# Antibody side chains at an acidic, helical face of glutaredoxin-related protein 5

This site on mitochondrial glutaredoxin-related protein 5, from an arthropod, posed a mixed chemical problem. Its helices placed carboxylates and amides beside patches of nonpolar side chains, so a binder had to cover greasy surface while offering partners to polar groups that would otherwise face water. All structures and binding effects described here came from model predictions, and none is an experimental finding.

Target sequence: MALKSGLSMAYKSLMRPSVVSQTRLYCRPLSAVATDEMKSKIDKLVANKKVVIFMKGDPQQPRCGFSNAVVQVLRMHGVDYDAHDVLSSEELRKGIKEYTSWPTIPQVFMNGEFVGGCDILLEKHQNGELIDELQKIGIKSALLESELSKDSTDK

Starting antibody Fv: VH: EVQLVQSGAEVKKPGESLKISCKGSGYDFLSYQVAWVRQMPGKGLEWMGMINPLLNYIRYSPSFQGQVTISADKSITTAYLQWSSLKASDTAMYYCARVWGILRRGFDYWGQGTLVTVSS VL: DIVMTQTPLSSPVTLGQPASISCRSSQSLVRSGGHIILSWLQQRPGQPPRLLIYKASNRFSGVPDRFSGSGAGTDFTLKISRVEAEDVGVYYCMQALQTPHTFGGGTKVEIK

Residues are numbered sequentially along each chain, without an antibody numbering scheme. Binder residues are marked heavy or light. Each variant was compared with the parent sequence, meaning the best design up to that point.

## The heavy chain at target Glu123 and Glu147

Heavy Y57D, in CDR-H2, was strongly disfavored by the calculation. Heavy Tyr57 had rested against target Leu122 and Gln126 and hydrogen-bonded to target Glu123. The variant could not be placed reliably on the target, plausibly because aspartate gave up the ring's packing and brought a negative charge close to that glutamate.

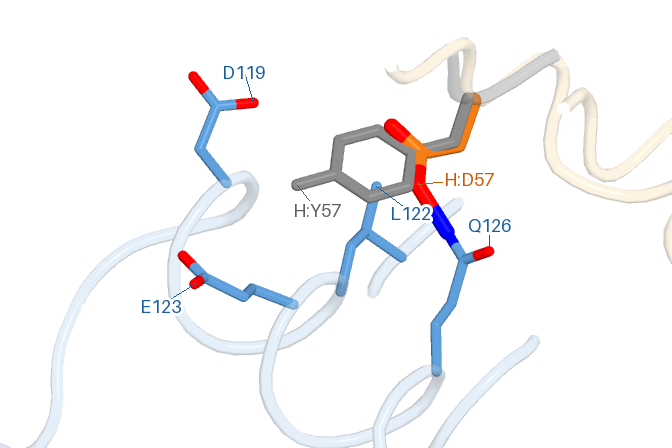
Heavy Y57D, with the old side chain in gray, the new one in orange, and target Asp119, Leu122, Glu123 and Gln126 in blue. Dashes in these pictures mark polar contacts in a single prediction; only those that persist from model to model count as bonds in the text.

With heavy R104E, in CDR-H3, predicted affinity decreased sharply. Heavy Arg104 had formed salt bridges with target Glu147 and Asp151 and a hydrogen bond to the Glu147 backbone. No dependable complex emerged with glutamate, which probably turned attraction to this acidic stretch into repulsion.

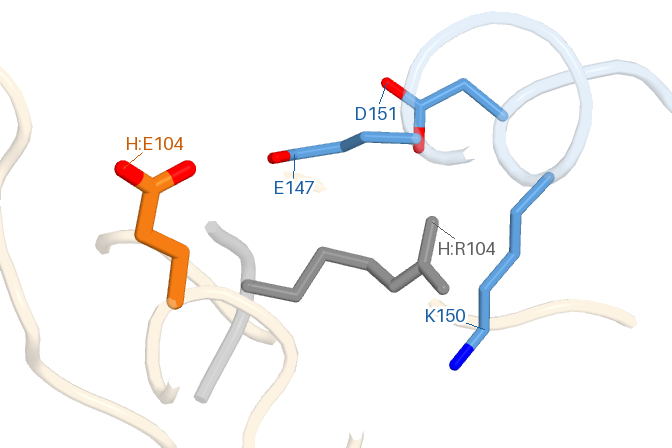
Heavy R104E beside target Glu147, Lys150 and Asp151.

## Polar contacts from target Glu123 to Asp151

Light T99N, in CDR-L3, left predicted affinity about the same. Light Thr99 had only grazed target Glu123, whereas asparagine hydrogen-bonded to it, and the backbone of heavy Leu103 gained a hydrogen bond to target Glu147. Meanwhile, heavy Leu55 lost contact with target Gln72, heavy Ile102 left target Leu143, and heavy Arg104 lost its salt bridge to target Glu147. Gains and losses apparently cancelled, and the swap was not kept.

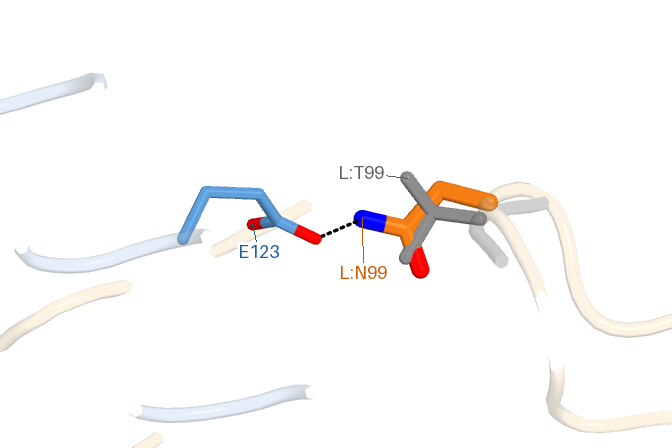
Light T99N next to target Glu123.

The CDR-H3 swap heavy R105S came out far behind in the prediction. Heavy Arg105 had hydrogen-bonded to the backbone of target Gln126 and lain against target Asn127. The variant's binding geometry was uncertain, but serine was probably too short to reach either partner.

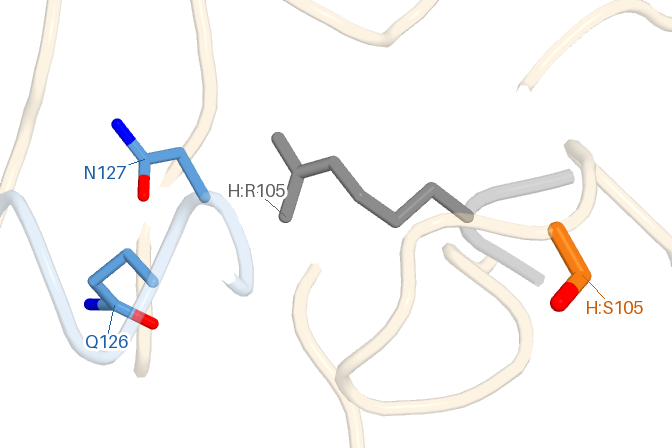
Heavy R105S with target Gln126 and Asn127.

In the framework, light Y54I was neither favored nor disfavored by the calculation. Both side chains only brushed target Asp151, which suggested that little depended on this position at this stage. Elsewhere, heavy Trp100 came against target Lys150, while heavy Ile102 lost its packing with target Ile131. The starting design remained the parent sequence.

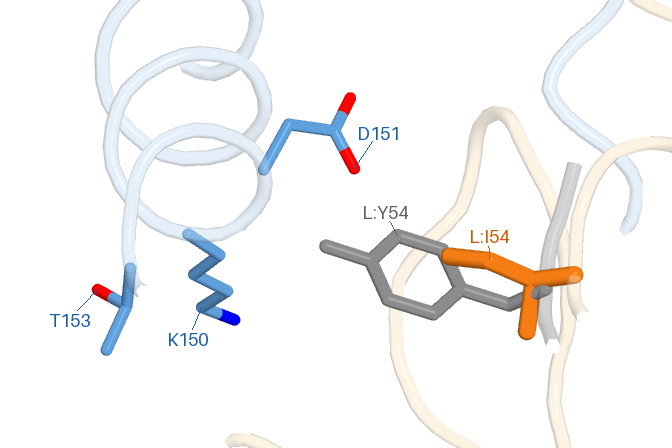
Light Y54I near target Lys150, Asp151 and Thr153.

## The patch around target Val73 and the light-chain rim

Heavy L55F, in CDR-H2, was predicted to boost binding. Heavy Leu55 had touched target Gln72 and Val73. Phenylalanine kept those contacts and also reached target Ala69 and Leu122. Its broad ring seemed to cover this largely nonpolar patch more fully, without burying a polar group of its own. This variant became the parent sequence.

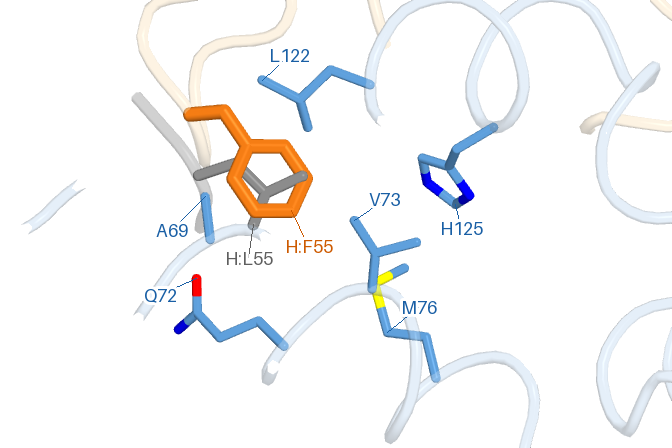
Heavy L55F among target Ala69, Gln72, Val73, Met76, Leu122 and His125.

Light Y54W came out roughly level in the prediction. Tryptophan lay against target Asp151, which light Tyr54 had scarcely reached. Extra aromatic surface beside a carboxylate may have offered little reward, since charged groups favor water or polar partners. Tyrosine was retained.

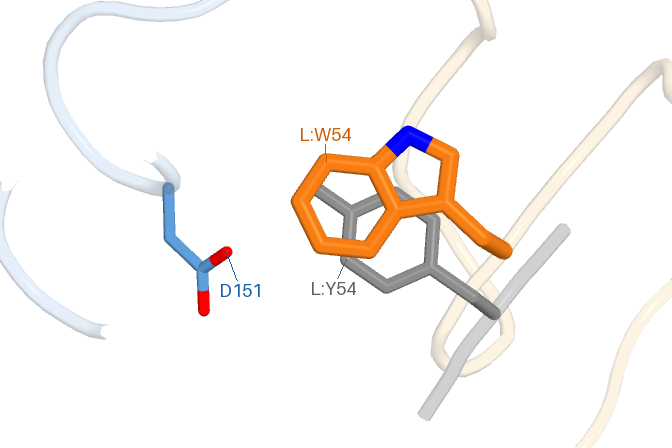
Light Y54W alongside target Asp151.

Predicted affinity was much lower for heavy F55S. Heavy Phe55 had spanned target Ala69, Gln72, Val73 and Leu122, and the serine variant gave no trustworthy bound arrangement. A small polar side chain presumably left bare the surface that phenylalanine, and to a lesser degree leucine, had covered.

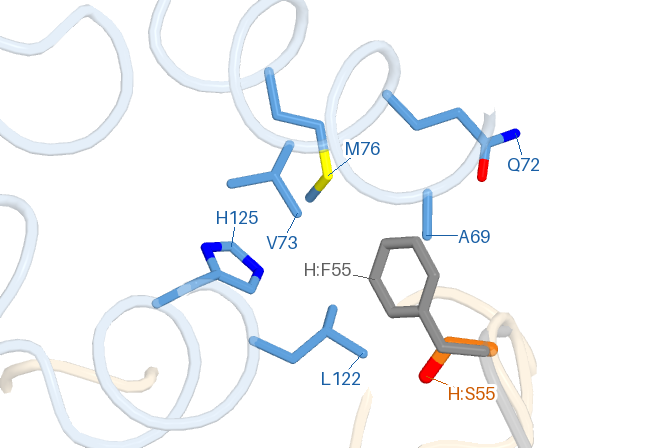
Heavy F55S laid onto the earlier design's pose, with target Ala69, Gln72, Val73, Met76, Leu122 and His125.

Light S32H, in CDR-L1, made no appreciable difference to predicted binding. Light Ser32 had both touched and hydrogen-bonded to target Asp132. Histidine kept the contact without the hydrogen bond, while neighboring light Arg31 gained contact with target Glu129. The exchange appeared even, and serine stayed.

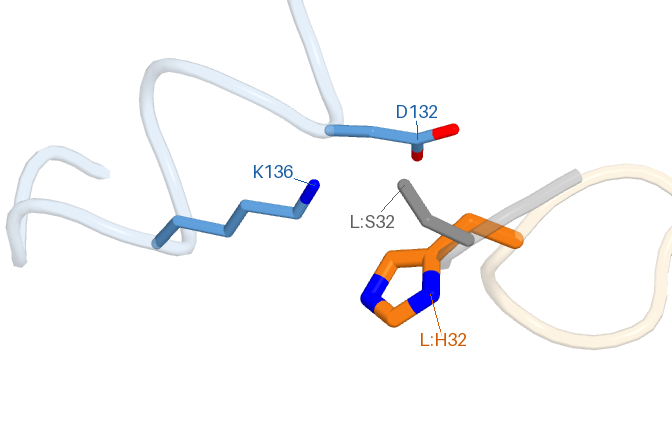
Light S32H by target Asp132 and Lys136.

## CDR-H2 around target Leu122

Heavy F55Y was predicted to diminish binding greatly. The swap added only a hydroxyl to the ring that had sat against target Ala69, Gln72, Val73 and Leu122, yet no convincing complex was obtained. The hydroxyl may have crowded the patch or been stripped of water without finding a partner. Together with the leucine and serine results, this suggested a preference for bulk that was entirely nonpolar.

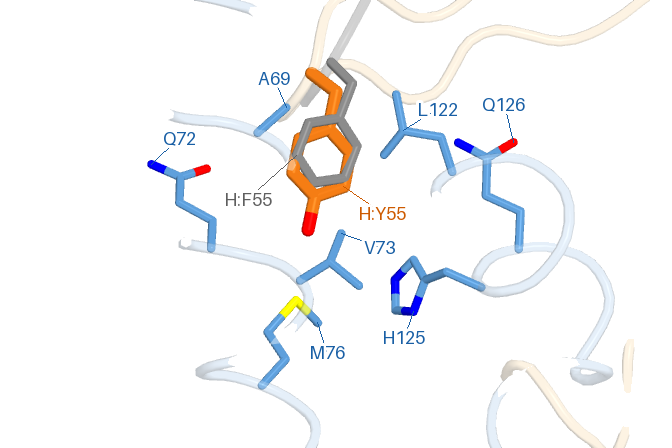
Heavy F55Y amid target Ala69, Gln72, Val73, Met76, Leu122, His125 and Gln126.

Heavy Y57S came out behind in the prediction. In the parent sequence, heavy Tyr57 lay along target Leu122, Glu123 and Gln126 and hydrogen-bonded to Glu123. Serine offered only a hydrogen bond to target Gln126, which apparently could not replace the ring's packing. The setback was smaller than with aspartate, consistent with an added penalty for negative charge, although the two swaps had different parent sequences.

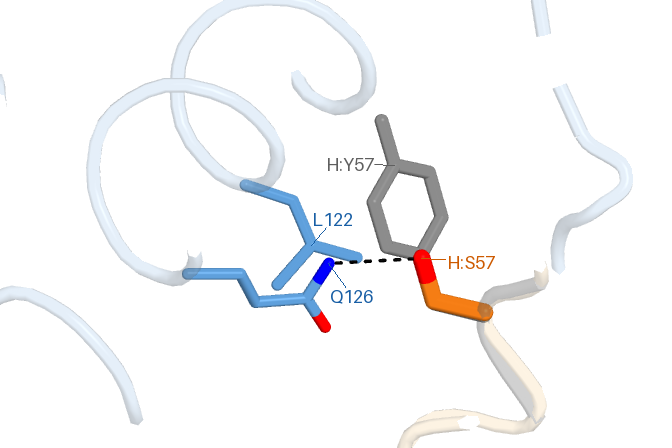
Heavy Y57S, with the old binder laid onto the new pose, beside target Leu122 and Gln126.

Heavy F55T and light S32R were made together, and predicted affinity decreased steeply. Heavy Phe55 had covered the patch around target Val73 and Leu122, and light Ser32 had hydrogen-bonded to target Asp132. Neither replacement could be positioned with confidence. A poor fit for small, polar threonine would agree with the other variants at heavy position 55, but the effects of the two swaps could not be separated.

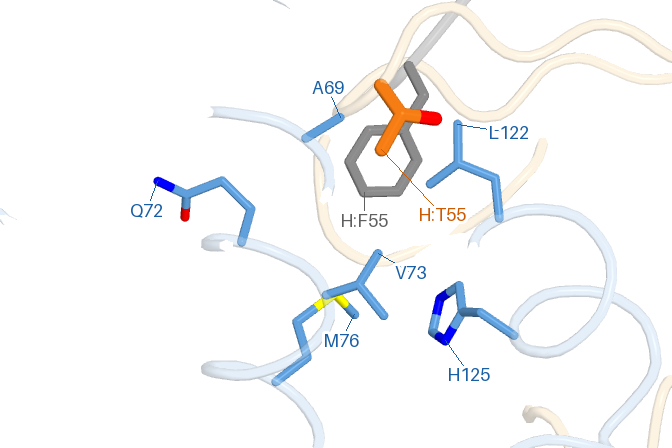
Heavy F55T facing target Ala69, Gln72, Val73, Met76, Leu122 and His125.

The pairing of heavy L54Y with heavy Y57F was favored by the calculation. Heavy Leu54 had made no consistent target contact in the parent sequence, whereas tyrosine reached target Gln72 and Met76. Heavy Phe57 gave up the hydrogen bond to target Glu123, but still lay against target Leu122, Glu123 and Gln126 and now also met Asp119. The ring at heavy position 57 therefore seemed to matter more than its hydroxyl. Neither swap could be credited alone, and both passed into the parent sequence.

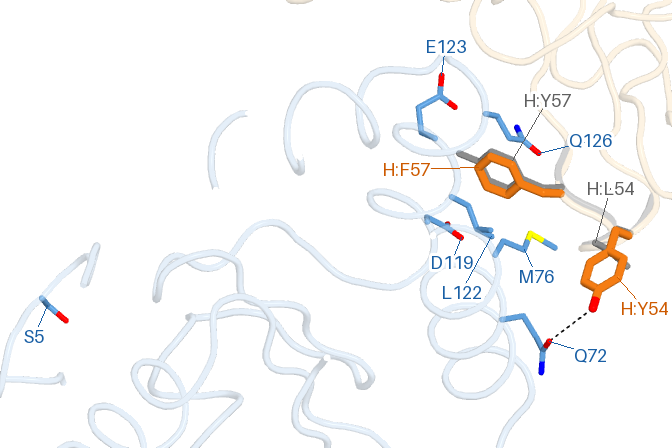
Heavy L54Y and heavy Y57F with target Gln72, Met76, Asp119, Leu122, Glu123 and Gln126.

## CDR-H3 and the target's C-terminal end

For heavy W100N, in CDR-H3, predicted affinity was higher. Heavy Trp100 had hydrogen-bonded to target Asp154, which asparagine hardly contacted, so the local change did not explain the gain. Elsewhere, light Tyr54 and light Phe60 settled against target Asp154, with the tyrosine also forming a hydrogen bond to it. Heavy Arg104 lost its salt bridge to target Asp151 and its hydrogen bond to the target Glu147 backbone. Removing the bulky indole may have let the end of the target approach the light chain. The swap was carried forward.

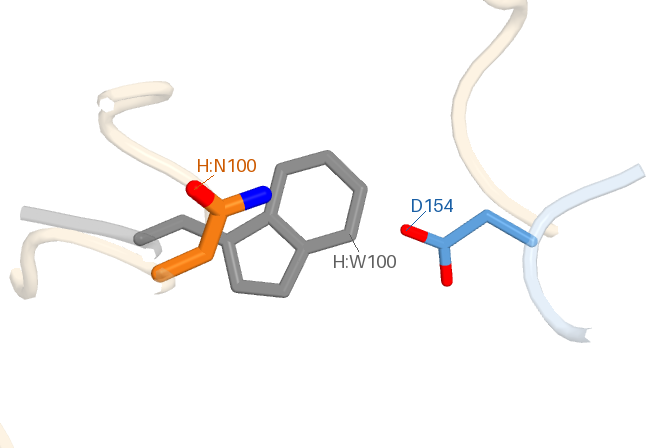
Heavy W100N near target Asp154.

## The interface as a whole

The best design combined heavy L54Y, L55F, Y57F and W100N. It came out far ahead of the starting design in the prediction, and its interface was modelled with confidence.

Final antibody Fv: VH: EVQLVQSGAEVKKPGESLKISCKGSGYDFLSYQVAWVRQMPGKGLEWMGMINPYFNFIRYSPSFQGQVTISADKSITTAYLQWSSLKASDTAMYYCARVNGILRRGFDYWGQGTLVTVSS VL: DIVMTQTPLSSPVTLGQPASISCRSSQSLVRSGGHIILSWLQQRPGQPPRLLIYKASNRFSGVPDRFSGSGAGTDFTLKISRVEAEDVGVYYCMQALQTPHTFGGGTKVEIK

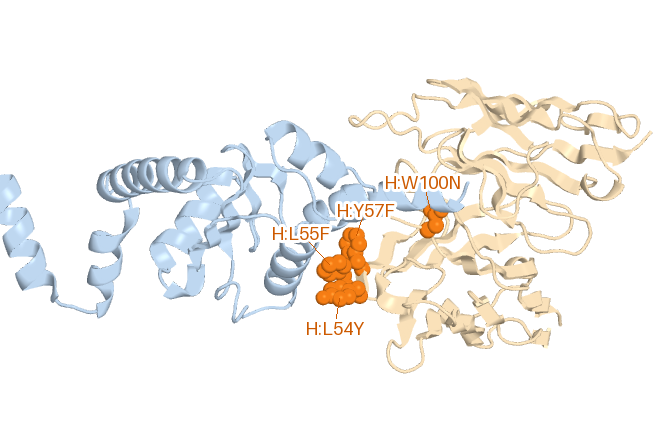
The whole final complex, with the target in pale blue, the binder in pale orange, and side chains that differ from the start as orange spheres.

The predictions favored an aromatic CDR-H2 against this target. Heavy position 55 did best with phenylalanine, whose nonpolar ring covered target Ala69, Gln72, Val73, Met76 and Leu122 in the final model. Heavy position 57 called for a ring along target Leu122, Glu123 and Gln126, with phenylalanine tested only alongside tyrosine at heavy position 54.

Around that core, the calculation favored keeping long, positively charged side chains at heavy Arg104, facing target Glu147, and heavy Arg105, reaching the target Gln126 backbone. It also preferred asparagine to tryptophan at heavy position 100. Salt bridges from heavy Arg59 to target Glu123 and from light Arg31 to target Asp132 appeared in both the starting and final models, as did packing of heavy Ile102 and Leu103 against target Ile131, although these residues were never varied. The single swaps at light positions 32, 54 and 99 changed little.

The predictions argued against acidic side chains at heavy positions 57 and 104, against shortening heavy positions 55, 57 or 105 to serine, and against adding even a hydroxyl to the ring of heavy Phe55.